Q: A tryptophan sits on a strand of this bacterial DUF501 domain-containing protein, at a binding site built mostly from loops. Here are the target and a 63-residue minibinder.

Target: MNSRDVVEIQIGRPPRSEVVVARACHFDLPVVTVVPTHLEDGTPFPTTYWLTCPLLLRRVSRIESGGGVRAFDERIASDGDFAREYDRAMVRYSTKRDAMIADDSLVAPSGGIAGSRGGVKCLHAHVADTLAGNDNPVGHEVAGQVLPLDCESPCVIPGEGVPEWNQAWVEPDHEGRSD

Starting binder: QEYYKFRLNKDGKITPAIPDEVLRVFRKFLDNDLFDDATVKFYREGGRLKYYFDDDYPEDFFP

Structure prediction before any mutation:
């Protein structure tokens, strides 16, 4: 199965860019992709790493629904060491992203992860940054809550000619936490 | 940094007028359902157009 067709099933629509896999799961399915600086139609795009794994998308979304973004914003406001680590991560992120933008490009993003300013904004992009192998303190802590990748069956399987969602896929229970 | 202030009206017009290169990029964001005038901000730094956004749209950030 090619990665573009698999990611289409994982996200429920055709990808708008080339698919380059930065992290795969134990079934060799995409977990994190690298997104180019422009989509195929030339639209600028500010996010370098994107989370596509259905297991992690569900687990991260639960943390967001429980107020996780606000909790990290409050931590940055109250913990100077954490704030400095976060700032270093955002500078590294934007520096690496901006180095990939063509010198003659008339448009570029500003701000850190996802092109945002003034807060963490989401947890998905931070987890993707960490799982791609980067030093991101927000992504590191969230990854500790949502790993391991412990699916008992692949989320996407070969179909007749094209990949399809595995109807037998069940989200594994996530029990590894003490109170 | 001062940014371009504009709105997308119900009739599809942009008010006030903005430079063509800002309009072209903004239209690409709209055509891809990525950003709108309430979300994305544009400004100049040196000779280059820059953009950022104030709010998160996690569902709209899938490439």
């Amino acid at each position: 199965m090619n990665s573009r067709d698999v990611v289409e099933i994982q996200i429920g629509r055709p990808p708008r860019s080339e698919v380059v896999v930065a992290r795969a799961c134990h079934f060799d399915l995409p977990v994190v992709t690298v997104v180019p600086t422009h989509l195929e139609d030339g639209t600028p795009f500010p996010t370098t790493y994107w989370l596509t794994c259905p297991l992690l998308l569900r687990r991260v979304s639960r943390i967001e629904s429980g107020g996780g973004v606000r909790a990290f914003d409050e931590r940055i406001a109250s913990d100077g060491d954490f704030a400095r680590e976060y700032d270093r991560a955002m500078v590294r992120y934007s520096t690496k992203r901006d180095a990939m933008i063509a010198d003659d490009s008339l448009v570029a993003p500003s701000g850190g992860i996802a092109g945002s300013r003034g807060g963490v904004k989401c947890l998905h992009a931070h987890v993707a940054d960490t799982l791609a192998g980067n030093d991101n303190p927000v992504g590191h802590e969230v990854a500790g809550q949502v790993l391991p990748l412990d699916c008992e069956s692949p989320c996407v399987i070969p179909g007749e000619g094209v990949p399809e969602w595995n109807q037998a896929w069940v989200e594994p229970d996530h029990e590894g936490r003490s109170d | 940094q001062e940014y371009y202030k504009f709105r997308l009206n119900k009739d599809g017009k942009i008010t006030p007028a903005i430079p063509d290169e800002v309009l072209r990029v903004f239209r690409k964001f709209l055509d891809n359902d990525l950003f709108d005038d309430a979300t994305v901000k544009f400004y100049r730094e040196g000779g280059r157009l820059k953009y950022y956004f104030d709010d998160d749209y996690p569902e709209d950030f899938f490439p």

How does the binder meet that tryptophan and its surroundings?

A: Every structure and every effect on binding here is computed by a predictive model, not measured. The tryptophan is target W50, and the binder's tail, F61, F62 and P63, gathers against it. The binder's fourth strand runs along target V107 to S110, pairing backbone to backbone through binder L49 and Y51. Its first helix lies across the target loop from D41 to P44. Each design is made from the best one so far, the template, which at first is the starting binder.

Q: What does K28->F/D56->Q do?

A: It gives a large predicted loss. In the template, binder K28 hydrogen-bonds from the helix to the backbone of target D41 and rests against target G42 and T43, while binder D56 meets target K121. Phenylalanine cannot donate that bond, and glutamine removes a negative charge beside a lysine. Either could matter, but the variant has no reliable pose to inspect.

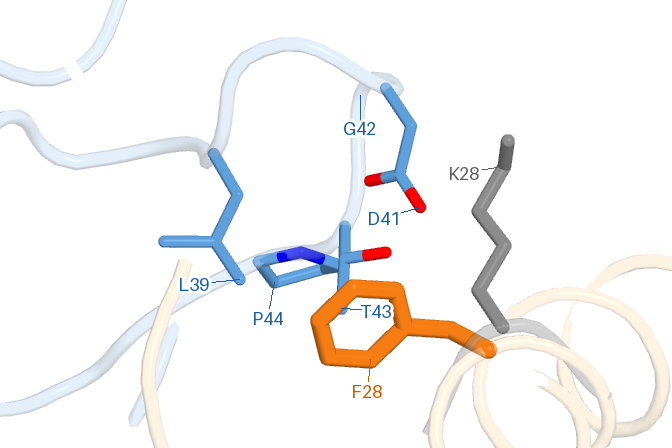
Binder K28->F near target D41, G42 and T43, with the old side chain gray, the new one orange and target residues blue. Each close-up shows one of several predicted models, with close polar atoms joined by dashes; the discussion ignores those that don't recur across predictions.

Q: And E2->K/F29->M/N32->S/Y43->F?

A: This set is expected to enhance affinity, and it becomes the template. Binder M29 keeps target P44 but lets go of T43. Binder S32 keeps a backbone bond to target R16 while giving up the bonds to target D41 and T43. On the third strand, binder F43 lies against target S110 and R117 without tyrosine's hydrogen bonds, and position 2 has no lasting contact either way. Binder L34 now reaches target R16, and binder F35 and Y51 engage target F45. Better packing may outweigh the lost bonds, though no single substitution can take the credit.

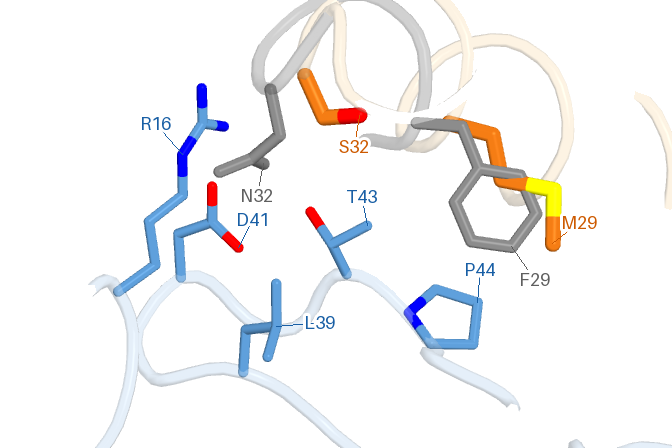
Binder N32->S and F29->M beside target R16, D41, T43 and P44.

Q: How about R48->M/Y51->P/D55->E/F62->L?

A: The predicted loss is large, with no dependable placement of the binder. Template Y51 pairs with the backbone of target A108 and S110, and proline lacks the amide hydrogen that such pairing uses. Methionine cannot reproduce the bonds from binder R48 to the backbone of target A102 and S105. Binder D55, bonded to target K121, and binder F62, against target I11 and W50, change too, so a disrupted strand is only a likely cause.

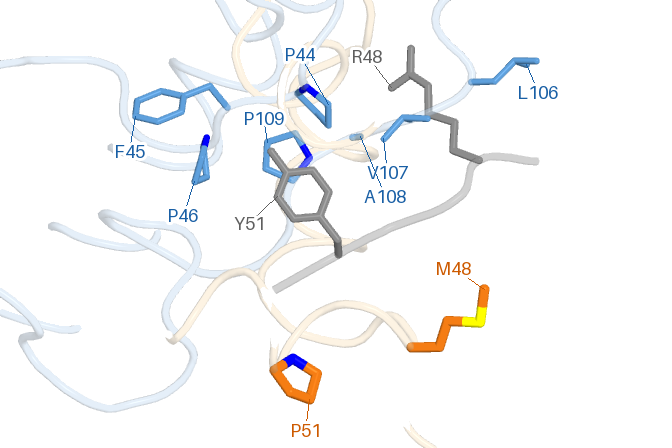
Binder Y51->P and R48->M, overlaid on the template's pose, with target P44 to P46 and L106 to P109.

Q: What comes of V25->I/R48->K/Y51->I/D60->H?

A: Affinity is expected to fall sharply, and no trustworthy pose emerges. Isoleucine suits a strand, but probably cannot span target P44, P46 and V107 to P109 as binder Y51 does. Lysine offers less hydrogen bonding than binder R48. Binder V25 touches target V107 and binder D60 only grazes target W50 and H124, and their share of the loss is unknown.

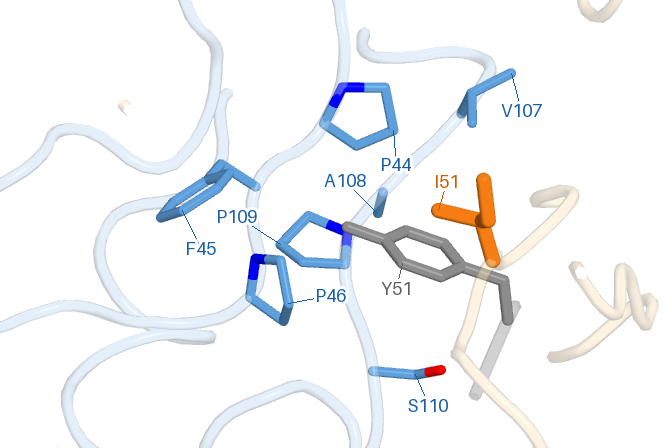
Binder Y51->I among target P44 to P46 and V107 to S110.

Q: What about R24->K/V25->S?

A: A predicted gain, and both are carried forward. Helix position 24 has no stable target contact before or after. Binder V25 lies against target V107, whereas S25 meets target L106, and binder F26 takes up the contact with V107. Binder K50 also gains a salt bridge to target D98, while the bonds from binder K28 to target D41 and binder S32 to target R16 disappear. The smaller serine may let the helix settle differently, but its effect is not isolated.

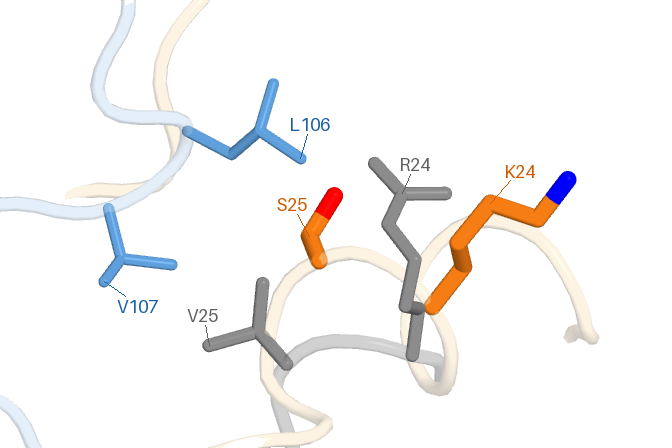
Binder V25->S and R24->K with target L106 and V107, the old binder overlaid on the new pose.

Q: How does F26->Y/F53->Y/Y57->L/F62->L fare?

A: It is expected to reduce affinity greatly, leaving the binding mode unresolved. All of these positions touch the target in the template: binder F26 at target V107, binder F53 along the backbone of target G115 and R117, binder Y57 at target A114 and K121, and binder F62 at target W50. Added hydroxyls may be costly to bury, and leucines offer less flat surface than rings.

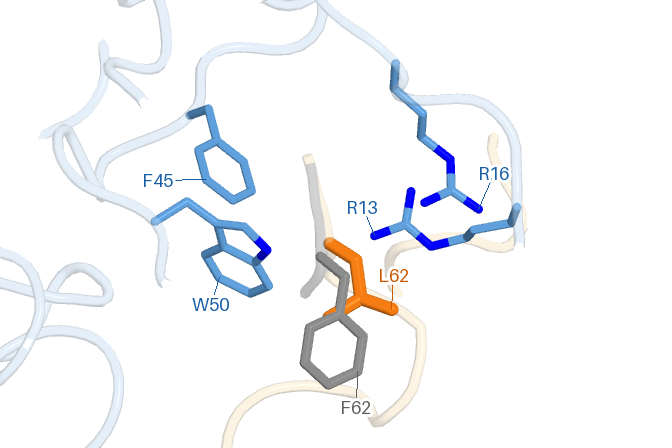
Binder F62->L near target R13, R16, F45 and W50.

Q: And P63->A alone?

A: That is a predicted loss. Binder A63 still contacts target V35, F45 and W50 and keeps its backbone bond to target R13, but the backbone pairing with target R16 goes. Proline's ring probably holds the chain end in a suitable shape and fills this hydrophobic spot more fully.

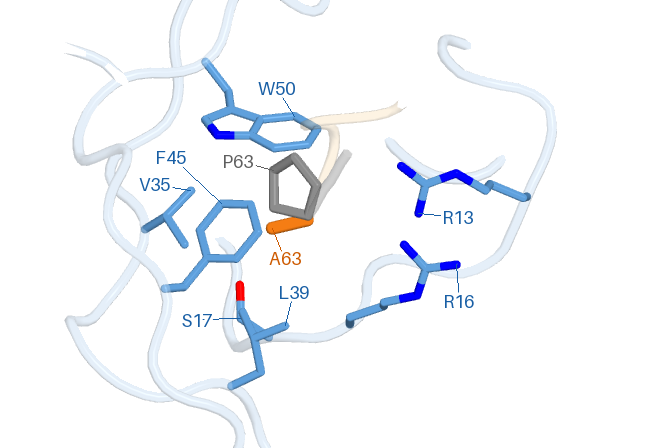
Binder P63->A with target R13, R16, V35, F45 and W50.

Q: What happens with F26->M/R48->Q?

A: Predicted affinity drops steeply. Binder M26 only brushes target V107, and binder Q48 rests on target A108 without arginine's bonds to target A102 and S105. The pairing of binder L49 with target L106 and the salt bridge from binder K50 to target D98 vanish too. Glutamine may be too short to secure this end of the strand, though the missing ring at 26 could contribute.

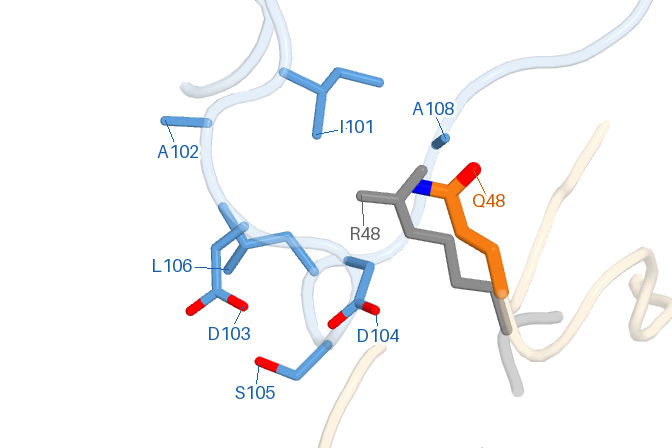
Binder R48->Q beside target A102, S105, L106 and A108.

Q: What does F61->L do by itself?

A: It is expected to enhance affinity, so L61 joins the template. In the binder's tail, leucine touches target F45 and P46 just as phenylalanine does, so the contacts do not explain the gain. A smaller hydrophobic side chain may simply fit there more comfortably.

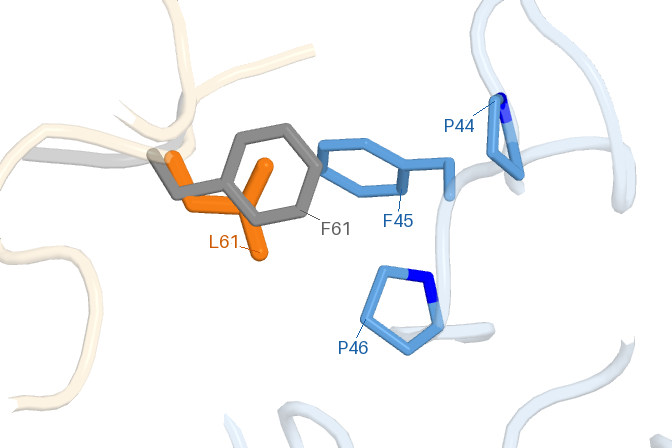
Binder F61->L next to target P44, F45 and P46.

Q: How about E21->Q/K28->L?

A: A large predicted loss follows, and the binder finds no convincing position. Template E21 has no persistent target contact, while binder K28 leans on target G42. Both substitutions remove a charge from the first helix, and this pair alone cannot show which matters.

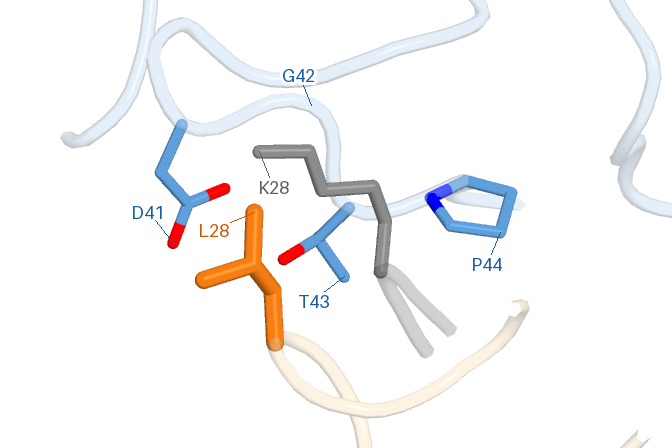
Binder K28->L beside the target loop from D41 to P44.

Q: And M29->I/L49->F/Y57->W/P63->V?

A: This is expected to reduce affinity severely, with no pose firm enough to read. In the template, binder M29 meets target P44, binder L49 pairs with target L106 and A108, binder Y57 meets target K121, and binder P63 nestles against target V35, F45 and W50. Extra bulk or branching could disturb any of these.

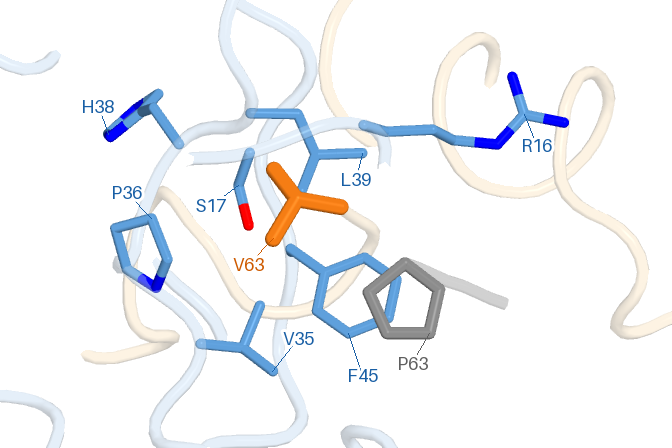
Binder P63->V, overlaid on the template's pose, near target R16, V35 and F45.

Q: What is the result of D31->N/E59->P?

A: The predicted loss is large. Neither position holds a target contact before or after. Binder Y57 leaves target K121, while binder D33 and P63 gain bonds to target R16, so the contacts explain little. Proline might restrict the loop leading into the tail.

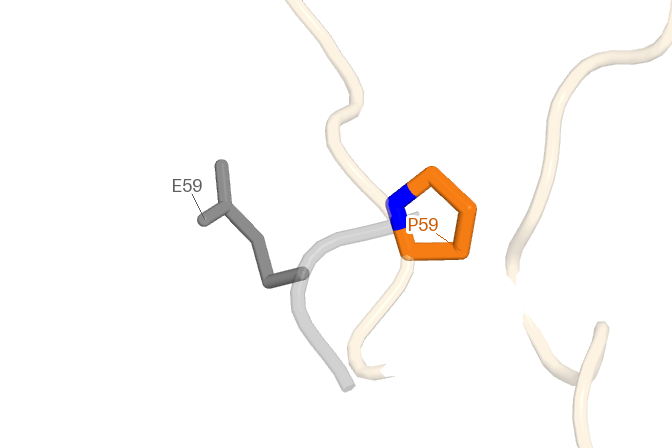
Binder E59->P, with no target residue near enough to draw.

Q: What about E21->Q on its own?

A: It brings a large predicted loss and an uncertain pose. This substitution could therefore account for the earlier result with K28->L. Since binder E21 makes no regular contact with the target, the contacts give no reason. Its charge may support the helix or the binder's fold.

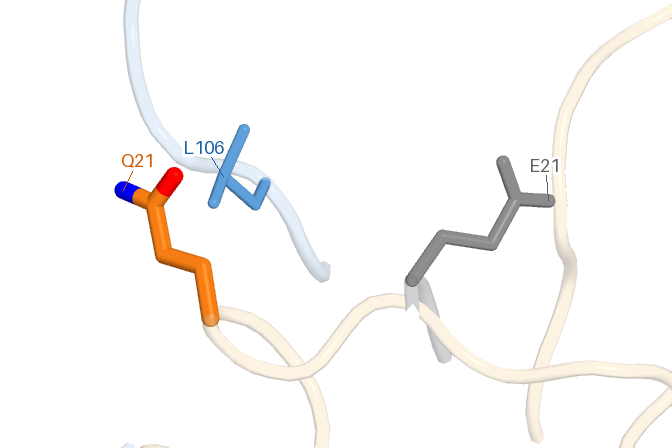
Binder E21->Q, overlaid on the template's pose, with target L106.

Q: How does Q1->M/K5->R/I18->V/L61->P turn out?

A: Affinity is expected to be much lower. Of these, only binder L61 contacts the target, at F45 and P46, and proline gives that up. Binder S25 also loses target L106, and binder K50 its salt bridge to target D98, despite new contacts from binder K28 and D33. The proline is the natural suspect, though it is not tested alone.

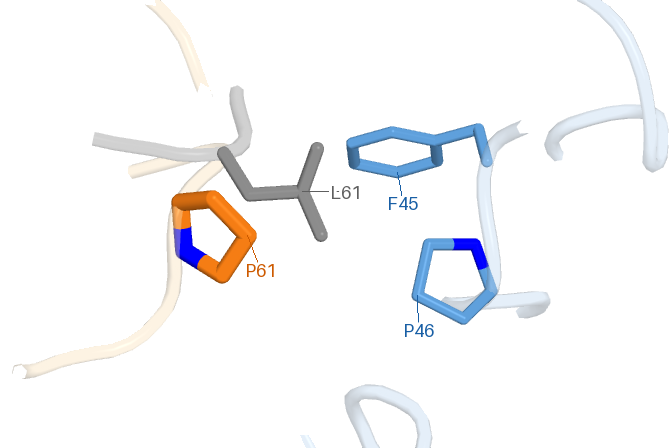
Binder L61->P with target F45 and P46.

Q: And Y3->E/K28->L?

A: This pair is expected to reduce affinity. Binder E3 forms a salt bridge to target R117 where tyrosine has no steady partner, and binder L28 still touches target G42. Binder Y51 gains target P44 and P46, but binder S25 and S32 part from target L106 and T43. A new salt bridge evidently does not ensure a better design overall.

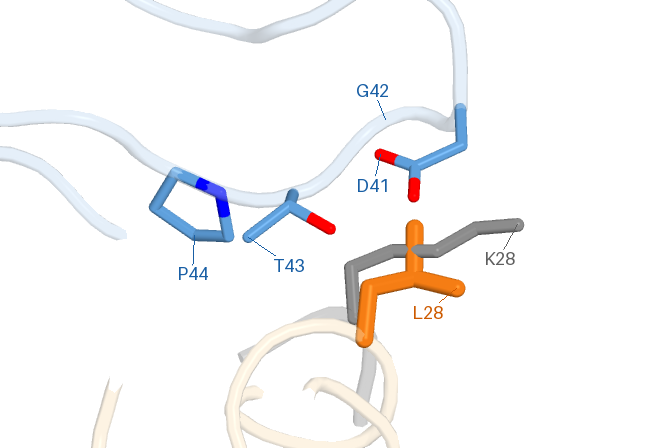
Binder K28->L alongside target D41, G42, T43 and P44.

Q: What does D11->N/P58->I give?

A: A heavy predicted loss. Both loop positions stay off the target, yet binder S25, S32 and K50 lose their links to target L106, T43 and D98, as binder K28, D33 and L34 pick up others. The effect looks indirect, perhaps because binder P58 helps shape the tail.

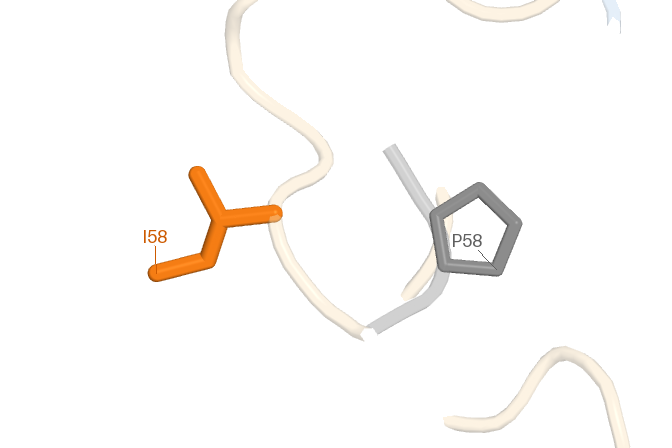
Binder P58->I, the old binder overlaid on the new pose, with no target residue in drawing range.

Q: What about Y51->N?

A: That alone is expected to reduce affinity sharply, and no credible pose remains. Template Y51 covers target V107, A108 and P109 while its backbone pairs with target A108 and S110. Asparagine could in principle make the same backbone bonds, so the large ring probably matters. That fits the designs containing proline or isoleucine here.

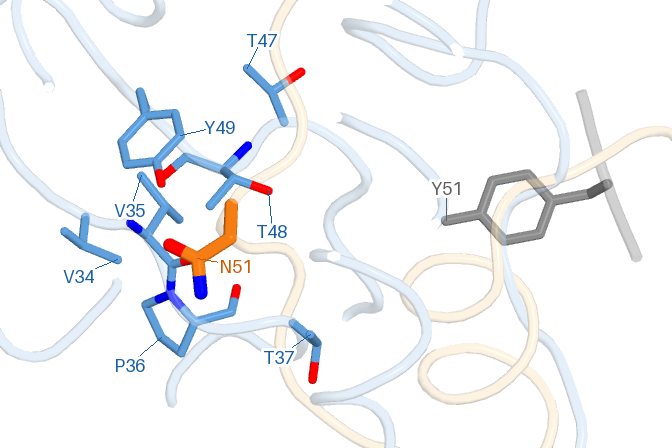
Binder Y51->N, overlaid on the template's pose, with target V34 to T37 and T47 to Y49.

Q: And K50->Y/D55->W/F62->W/P63->Y?

A: The predicted loss is large, and the binder shifts position. Binder Y50 stays against target A108 and S110 but cannot form the salt bridge to target D98, while position 55 still only skims target K121. Binder W62 and Y63 lose the tail's hold around target W50, suggesting that they are too bulky for it. The helix also trades contacts through S25, K28 and M29 for new ones through V22 and F26.

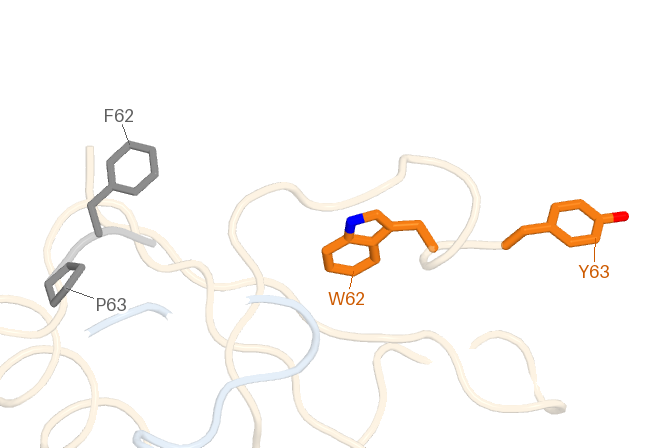
Binder P63->Y and F62->W, the old binder overlaid on the new pose, with no target residue close enough to show.

Q: Which design is best overall?

A: The one carrying E2->K/R24->K/V25->S/F29->M/N32->S/Y43->F/F61->L, a large predicted gain over the start, with a confidently modelled interface.

Its sequence: QKYYKFRLNKDGKITPAIPDEVLKSFRKMLDSDLFDDATVKFFREGGRLKYYFDDDYPEDLFP

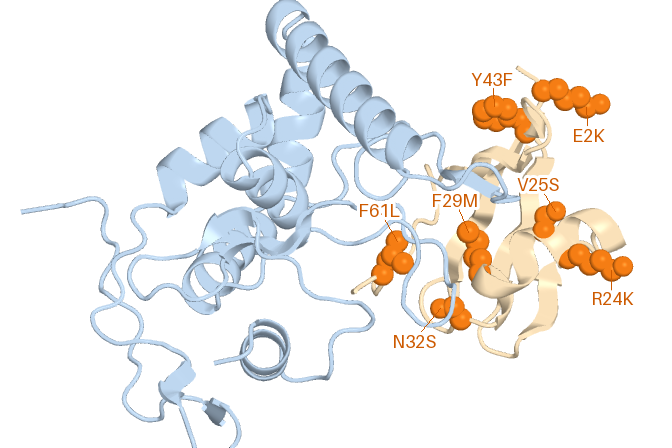
The whole final complex, with the target pale blue, the binder pale orange and side chains that differ from the start as orange spheres.

Q: So what does this target want from a binder?

A: The predictions favor a binder strand paired with target L106 to S110, with tyrosine at 51 over target V107 to P109. Binder R48, reaching the target backbone, and binder K50, facing target D98, also appear useful, though neither is tested alone. In the binder's tail they favor leucine at 61 against target F45 and P46, and proline at 63 against target V35, F45 and W50, with binder F62 retained between them. Binder S25, M29, S32 and F43 are favored as parts of combinations, with binder F26 covering target V107.

They disfavor replacing binder Y51 or P63, neutralizing binder E21, and combinations that put bulkier rings at 62 and 63 or new prolines at 59 or 61. Even a residue with no lasting target contact can matter greatly to predicted affinity.